# Fitting a minibinder to an ESAT-6-like protein

How do you cover a long strip of greasy side chains when charged ones crowd its edges? That is the problem posed by this site on a bacterial ESAT-6-like protein, and we start with a three-helix minibinder. All structures and outcomes here are computed predictions about the interface, not measurements.

The target: MASNTVQVNYDEMTTIIKSMKSEQSEILQLTRQTKSKVDALHNNQWIGDAANKFDNEMAQRILPGMNRVASALGSAADCAQKIVNTIRDADEGTKSFFSNLG

The starting binder: DDDDLEEFRRAARDLRRARRRFRRRQEDDDDGDDLEDAAEAYARAFVRYLEAAYEVARRRFGSPSFAIEPLIELAEFLDRRRSD

Modelled complex:
């Protein structure tokens, strides 16, 4: 009863953890690409009030917000991984005990 | 029983769609308003994605103390947006 349910829960949470790590990599890459685009626009001499407003929004709000989301995603994946490891260690201990008995 | 996992899969698809829209705005060199709106939509889809992932973890493993830290970080992220 519990062993099949535990294995299904392992597999599903491992898939979620992999998804979280993949999305973390994507948002970090997108953050770096967005900063590079902002810097390239400045290097092409886009100047004036509209350019300054755009730079301020990107530097003060958008890019810091994306980094905070990436940090939250990393923390969530780490927490989920700890849950999986705790249950895996208990399951391995149960299997070792069972093997010694039988 | 799989309703939580189906919700997570839906939130993940919505997140990927929001990321693609944000990437298009970044590549098109739009002015800041369109790019900012796309970034906020991506962040809101990420909130839903995290909530769905935590619900799966809560239902499958039943460990509220292990699931709370990322929700606290998510709540702080939402509070900063509310303060704006």
């Amino acid at each position: 009863m519990a062993s099949n349910t535990v294995q299904v829960n392992y597999d599903e949470m491992t898939t979620i953890i992999k998804s979280m790590k993949s999305e973390q990599s994507e948002i970090l890459q997108l953050t770096r690409q967005t900063k590079s685009k902002v810097d390239a626009l400045h290097n092409n001499q886009w100047i004036g009030d509209a350019a300054n407003k755009f730079d301020n929004e990107m530097a003060q709000r958008i890019l810091p917000g994306m980094n905070r989301v990436a940090s939250a995603l990393g923390s969530a994946a780490d927490c989920a991984q700890k849950i999986v490891n705790t249950i895996r260690d208990a399951d391995e201990g149960t299997k070792s005990f069972f093997s010694n008995l039988g | 029983d799989d309703d939580d996992l189906e919700e997570f899969r839906r939130a993940a698809r919505d997140l990927r769609r929001a990321r693609r829209r944000f990437r298009r705005r970044q590549e098109d060199d739009d002015d800041g308003d369109d790019l900012e709106d796309a970034a906020e939509a991506y962040a809101r889809a990420f909130v839903r994605y995290l909530e769905a992932a935590y619900e799966v973890a809560r239902r499958r493993f039943g460990s509220p103390s292990f699931a709370i830290e990322p929700l606290i970080e998510l709540a702080e992220f939402l509070d900063r947006r509310r303060s704006d």

Each trial alters the incumbent, the best binder so far, and is judged against it.

## 1. Arg60Met

The binder's Arg60, in helix 2, touches target Asn9 and forms a salt bridge with Glu12. Does Arg60Met give the target a stronger partner?

No, a far weaker one is predicted. No reliable pose emerges, perhaps because methionine cannot replace arginine's polar interactions.

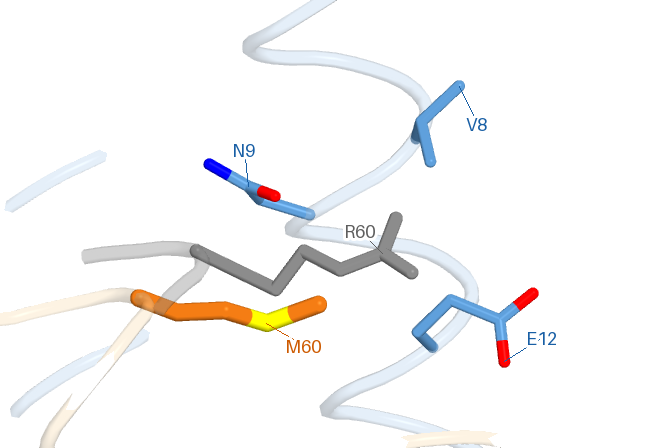
Arg60Met near target Val8, Asn9 and Glu12, with the old side chain gray, the new one orange and the target's residues blue. The close-ups each come from a single predicted structure, whose polar contacts are dashed; the description keeps to bonds found in a majority of the models.

## 2. Gln26Ile

In helix 1, Gln26 touches target Gln33 and Thr34 and hydrogen-bonds to Gln33's backbone. Would the binder bind better or worse after Gln26Ile?

Better, by prediction, and the change joins the incumbent. Isoleucine rests against Gln33 and gains a backbone hydrogen bond to target Lys37. Nonpolar packing may suit this spot better than an amide.

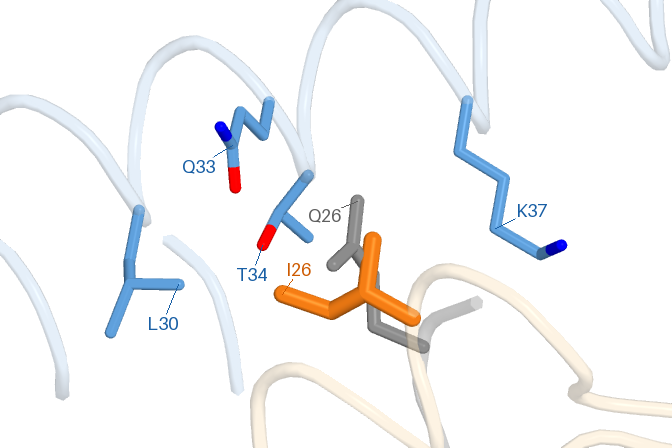
Gln26Ile beside target Leu30, Gln33, Thr34 and Lys37.

## 3. Tyr49Lys

Tyr49, in helix 2, lies against target Ser19, Met20 and Glu23, hydrogen-bonding to Ser19 and Met20. Should Tyr49Lys be avoided?

Yes, predicted binding drops sharply. Lysine still hydrogen-bonds to Ser19 but loses the ring's packing, which probably matters more.

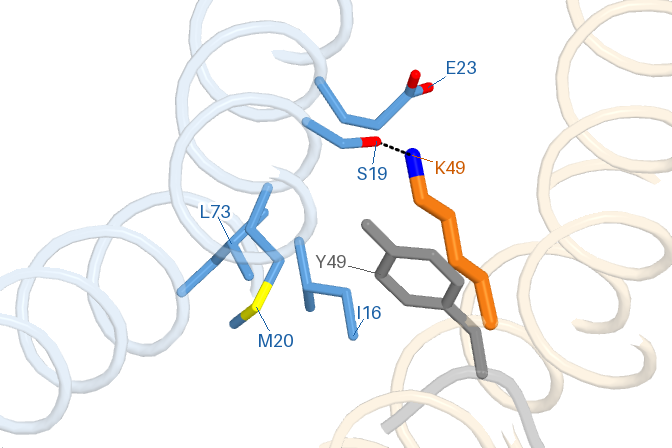
Tyr49Lys among target Ile16, Ser19, Met20, Glu23 and Leu73.

## 4. Leu35Trp

Leu35, in helix 2, meets target Phe54 and Met58. What happens to binding with Leu35Trp?

Predicted binding stays level, so leucine remains. Tryptophan also reaches target Glu57 and Ile62, but losses elsewhere, including the Ile26 backbone bond to Lys37, may offset that.

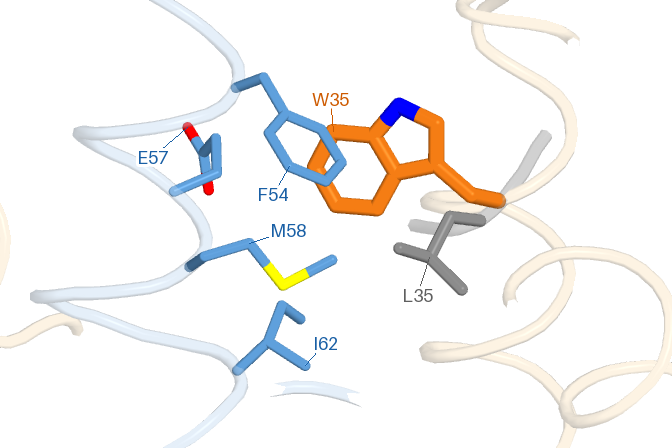
Leu35Trp against target Phe54, Glu57, Met58 and Ile62.

## 5. Leu5Val, Gly32Ala and Tyr49Arg

Leu5 touches target Glu12, Gly32 grazes Phe54, and Tyr49 covers Ser19, Met20 and Glu23. Should we expect Leu5Val, Gly32Ala and Tyr49Arg to leave binding intact or alter it?

Expect a large turn for the worse. Valine withdraws from Glu12, alanine meets target Trp46 and Phe54, and arginine pairs with Glu23 while the binder's Arg19 loses that salt bridge. Losing the ring is a suspect, though these changes cannot be separated.

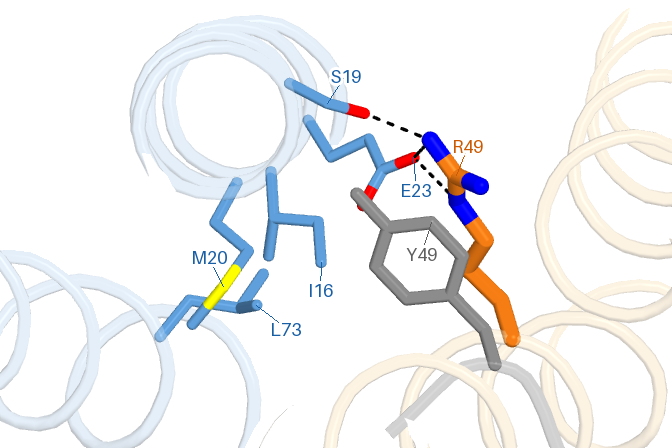
Tyr49Arg among target Ile16, Ser19, Met20, Glu23 and Leu73.

## 6. Tyr49Phe

Tyr49 both packs and hydrogen-bonds around target Ser19 and Met20. True or false: Tyr49Phe weakens the binder.

False; computed binding barely shifts, and tyrosine stays. Phenylalanine gives up the hydrogen bonds but covers target Ser19, Met20, Glu23 and Leu73. Alongside lysine and arginine, this suggests the ring matters more than the hydroxyl.

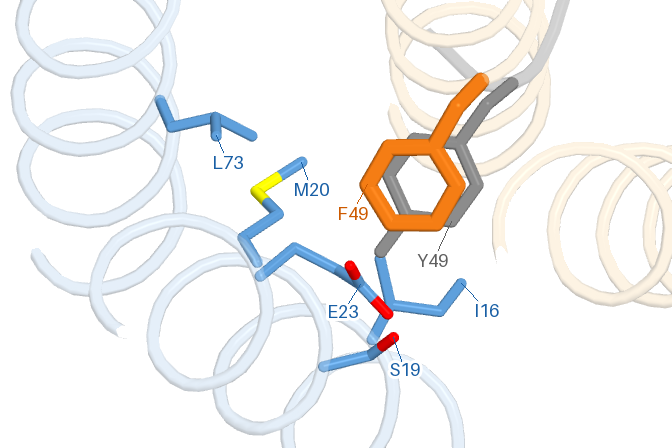
Tyr49Phe among target Ile16, Ser19, Met20, Glu23 and Leu73.

## 7. Phe8Glu

Phe8, in helix 1, sits on target Ile16. Does Phe8Glu make a stronger partner?

No, a much weaker one in the model. Glutamate still touches Ile16, but a charge is probably costly on this greasy surface. The binder's Tyr49 also loses its bonds to the target backbone.

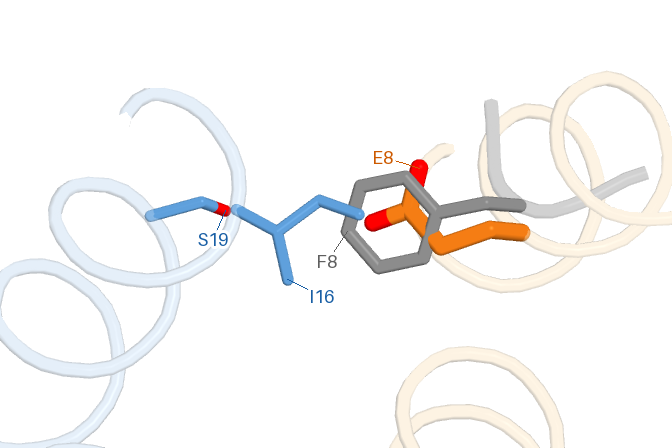
Phe8Glu beside target Ile16 and Ser19.

## 8. Arg19Tyr, Phe46Met and Phe61Val

Arg19 pairs with target Glu23, Phe46 covers Val69 and Leu73, and Phe61 touches Asn9, Tyr10, Met13 and Ile87. Is binding better or worse after Arg19Tyr, Phe46Met and Phe61Val?

Far worse, the prediction says, with no dependable placement of the binder. Losing the salt bridge or either phenylalanine could be responsible.

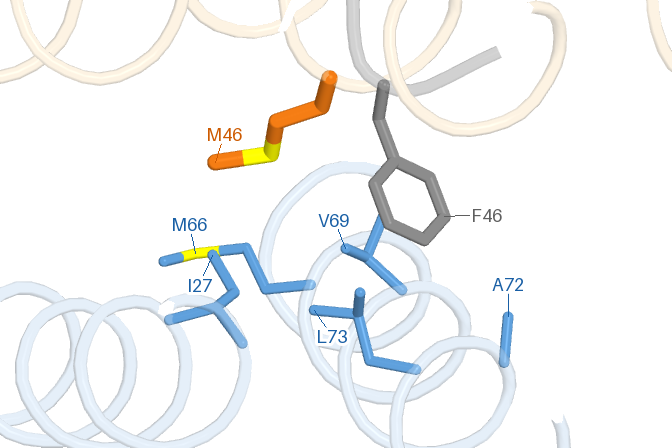
Phe46Met, laid onto the earlier design's pose, near target Ile27, Met66, Val69, Ala72 and Leu73.

## 9. Asp2Asn

At the start of helix 1, Asp2 sits near the similarly charged target Glu12. Should Asp2Asn be avoided?

Not necessarily; it is predicted to be neutral and is not kept. Asparagine makes no lasting contact, and any repulsion at this exposed tip was probably mild.

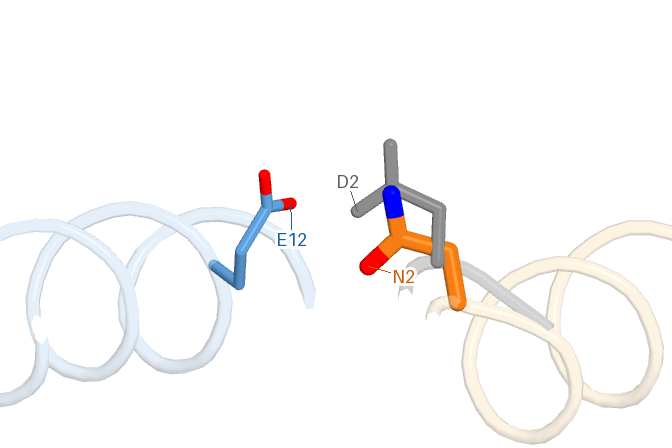
Asp2Asn near target Glu12.

## 10. Asp29Thr

The loop residue Asp29 just brushes target Lys37. What does Asp29Thr do to binding?

Modelled binding holds level, so the incumbent stands. Threonine gains a backbone hydrogen bond to Lys37, apparently worth little here.

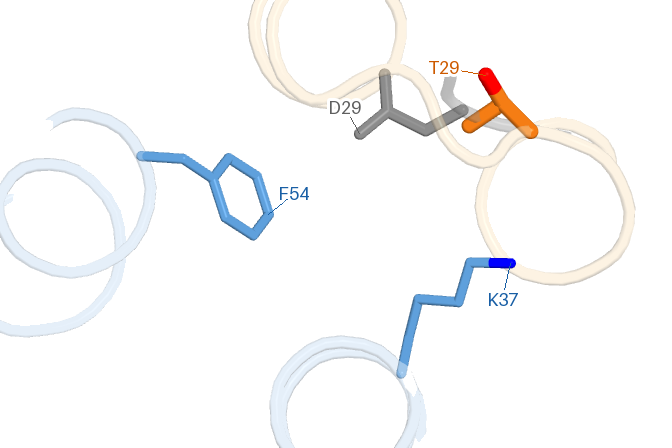
Asp29Thr near target Lys37 and Phe54.

## 11. Leu78Phe

Leu78, in helix 3, has no consistent contact with the target. Should Leu78Phe leave binding intact or alter it?

It alters predicted binding for the better and is carried forward. The ring reaches target Gly65, where the absence of a side chain plausibly leaves room for a flat aromatic group.

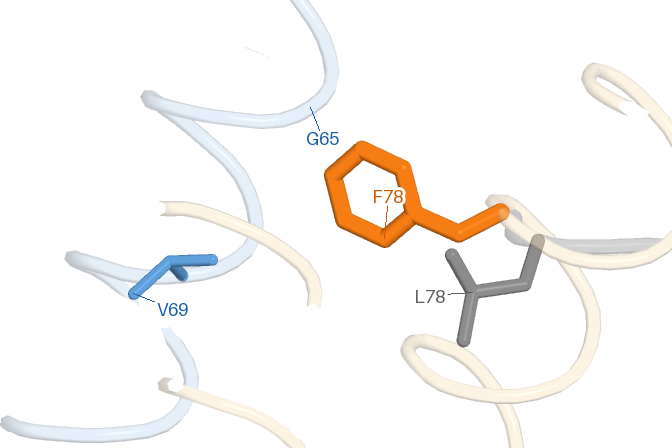
Leu78Phe beside target Gly65 and Val69.

## 12. Arg60Met

In the current incumbent, Arg60 touches and hydrogen-bonds to target Asn9. True or false: Arg60Met weakens this binder.

True, predicted binding is weaker. Methionine still touches Asn9 but loses the hydrogen bond. Both attempts suggest this position needs arginine's polar end.

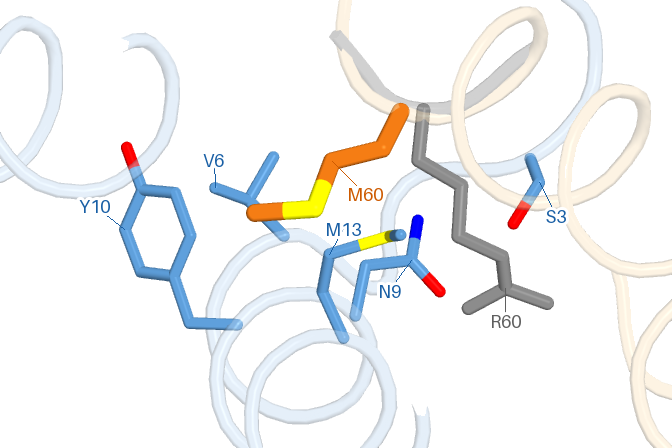
Arg60Met near target Ser3, Val6, Asn9, Tyr10 and Met13.

## 13. Phe8Leu, Leu15Lys and Ile26Ser

Along helix 1, Phe8 meets target Ile16, Leu15 meets Glu23, and Ile26 meets Gln33 and Lys37. Do Phe8Leu, Leu15Lys and Ile26Ser yield a stronger partner?

No, a far weaker one is predicted, without a trustworthy pose. The helix may lose too much nonpolar packing, but no single change can be blamed.

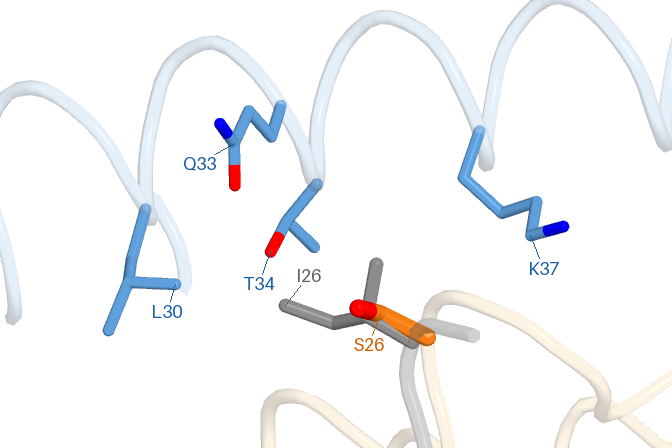
Ile26Ser beside target Leu30, Gln33, Thr34 and Lys37.

## 14. Leu15Ser, Phe22Pro and Asp28Glu

Leu15 touches target Glu23, Phe22 covers Leu30, Thr34 and Met66, and Asp28 makes a backbone hydrogen bond to Lys37. Is binding better or worse after Leu15Ser, Phe22Pro and Asp28Glu?

Much worse, as modelled, and the binder's position is uncertain. Proline removes a ring and could disrupt helix 1, although its effect is not isolated.

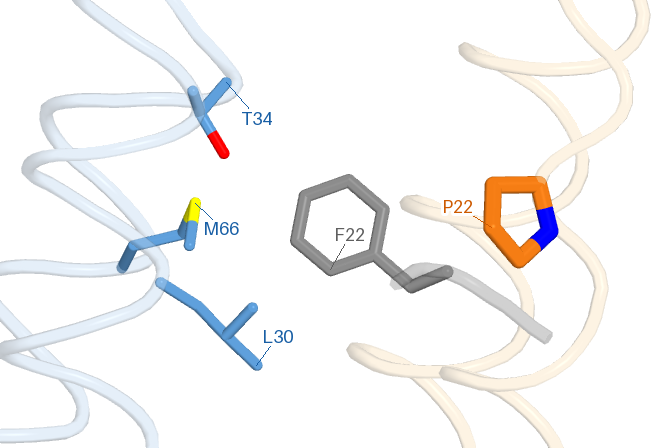
Phe22Pro, laid onto the earlier design's pose, near target Leu30, Thr34 and Met66.

## 15. Ala39Leu

Ala39, in helix 2, rests against target Ile62. Should Ala39Leu be avoided?

Yes, computed binding drops. Leucine also reaches target Met66, but the binder's Phe22, Asp28 and Leu35 lose contacts. The extra bulk may nudge the helices out of place.

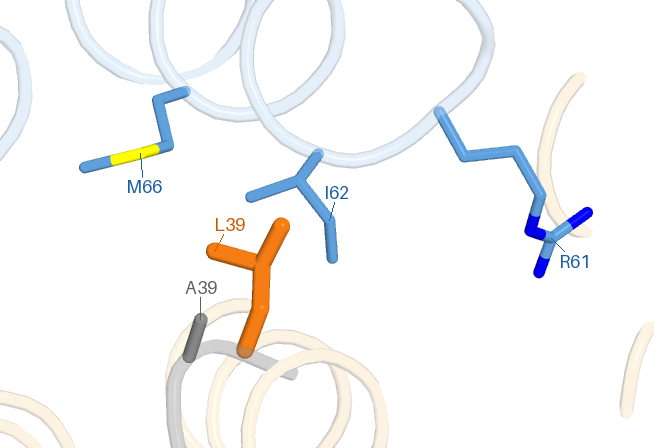
Ala39Leu beside target Arg61, Ile62 and Met66.

## 16. Phe77Glu

Phe77, in helix 3, spreads over target Arg61, Gly65 and Arg68. What happens to binding with Phe77Glu?

Predicted binding deteriorates. Glutamate only grazes Arg61 and pairs with neither arginine, so the ring's packing is apparently surrendered for little return.

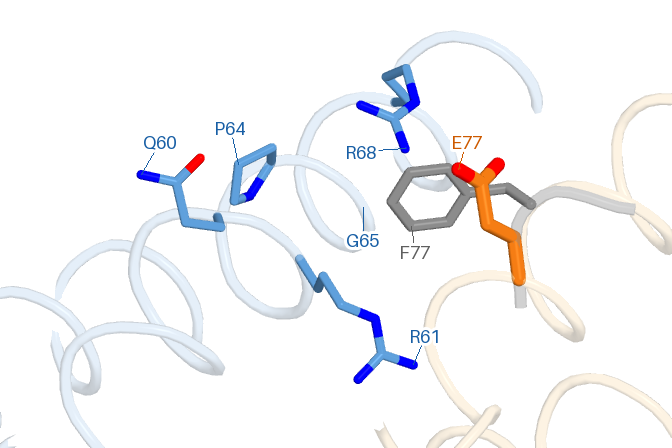
Phe77Glu near target Gln60, Arg61, Pro64, Gly65 and Arg68.

## 17. Leu15Val, Ser65Asp and Ser83Asp

Leu15 leans on target Glu23, while the loop residues Ser65 and Ser83 make no regular target contact. Should Leu15Val, Ser65Asp and Ser83Asp leave binding intact or alter it?

They improve predicted binding and enter the incumbent together. Valine eases away from Glu23, Asp65 skims target Cys79, and Asp83 stays clear. The binder's Glu36 gains packing on target Phe54 and Met58, and Glu40 on Ile62. Helix 2 may sit better, but the contacts do not reveal which change helps.

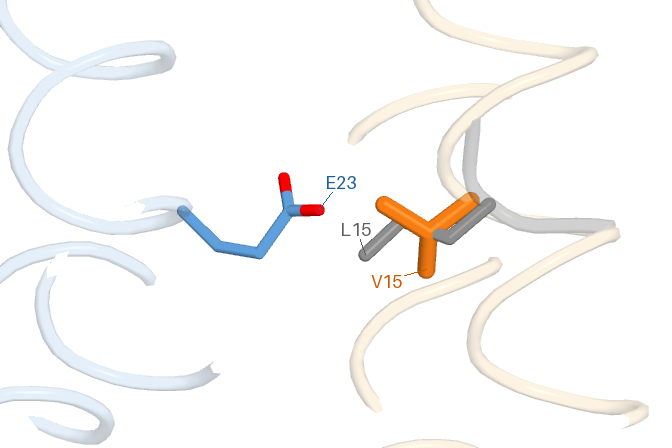
Leu15Val beside target Glu23.

## 18. Pro70Arg

Pro70, in helix 3, touches target Ala72. True or false: Pro70Arg weakens the binder.

False; predicted binding hardly moves, and proline stays. Arginine keeps the Ala72 contact, suggesting a tolerant position.

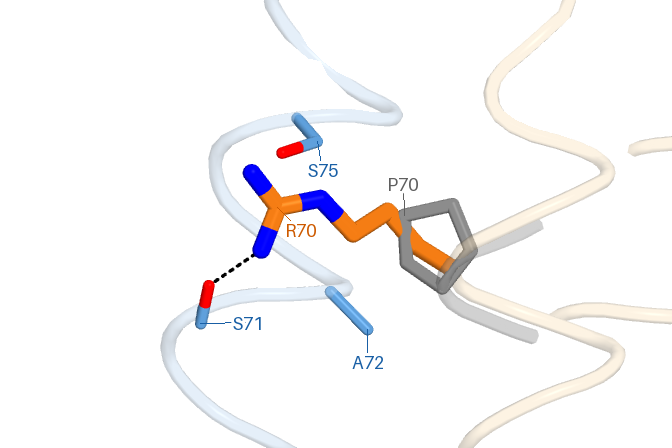
Pro70Arg near target Ser71, Ala72 and Ser75.

## 19. Asp28Trp

The loop residue Asp28 makes a backbone hydrogen bond to target Lys37. Does Asp28Trp give a stronger partner?

No, an equivalent one is predicted, and it is not adopted. Tryptophan finds no stable contact, so that bond seems dispensable.

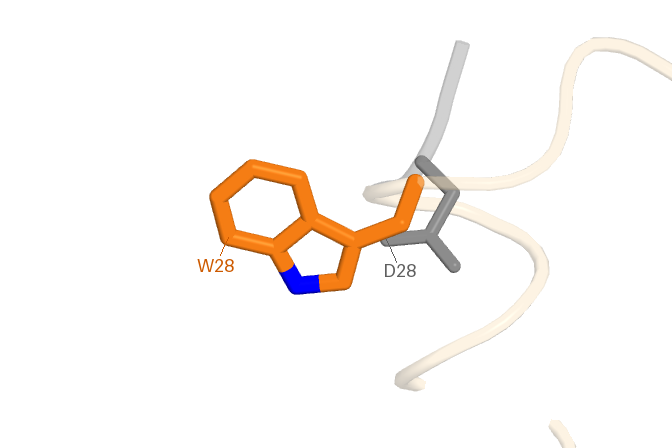
Asp28Trp, with no target residue close enough to be drawn.

## What the target wants

The best design comes from trial 17 and carries Leu15Val, Gln26Ile, Ser65Asp, Leu78Phe and Ser83Asp. Its interface is confidently modelled, and its predicted binding is far better than the starting binder's.

The final binder: DDDDLEEFRRAARDVRRARRRFRRRIEDDDDGDDLEDAAEAYARAFVRYLEAAYEVARRRFGSPDFAIEPLIELAEFFDRRRDD

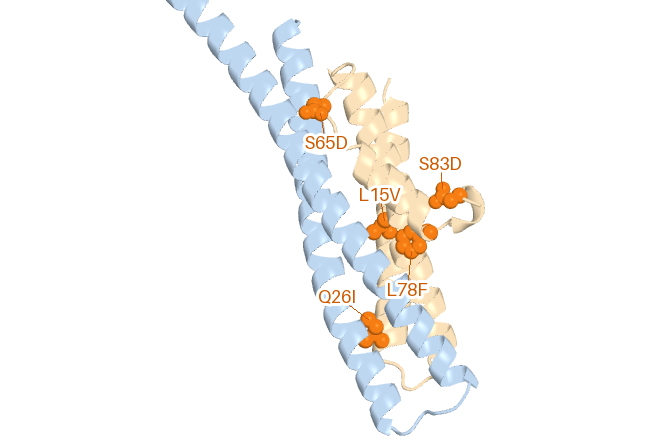
The final complex, with the target pale blue, the binder pale orange and side chains that differ from the start as orange spheres.

The predictions favor aromatic rings along the target's helices: binder Phe8 on target Ile16, tyrosine or phenylalanine at 49 against Met20 and Leu73, and Phe77 and Phe78 over Gly65. Binder Phe22, Phe46 and Phe61 also cover nonpolar patches, though they are altered only alongside other changes.

Elsewhere, the predictions favor isoleucine at binder position 26, a small residue at 39, and arginine at 60 near target Asn9. The final model also pairs binder Arg19 and Arg23 with target Glu23 and Glu26, and binder Glu36 and Glu40 with target Arg61, although none of these pairs is tested alone.

The predictions argue against trading interface rings for charges, even with an opposite charge nearby, and against adding bulk at 39. Binder positions 2, 28, 29, 35 and 70 tolerate the changes tried but show no predicted gain.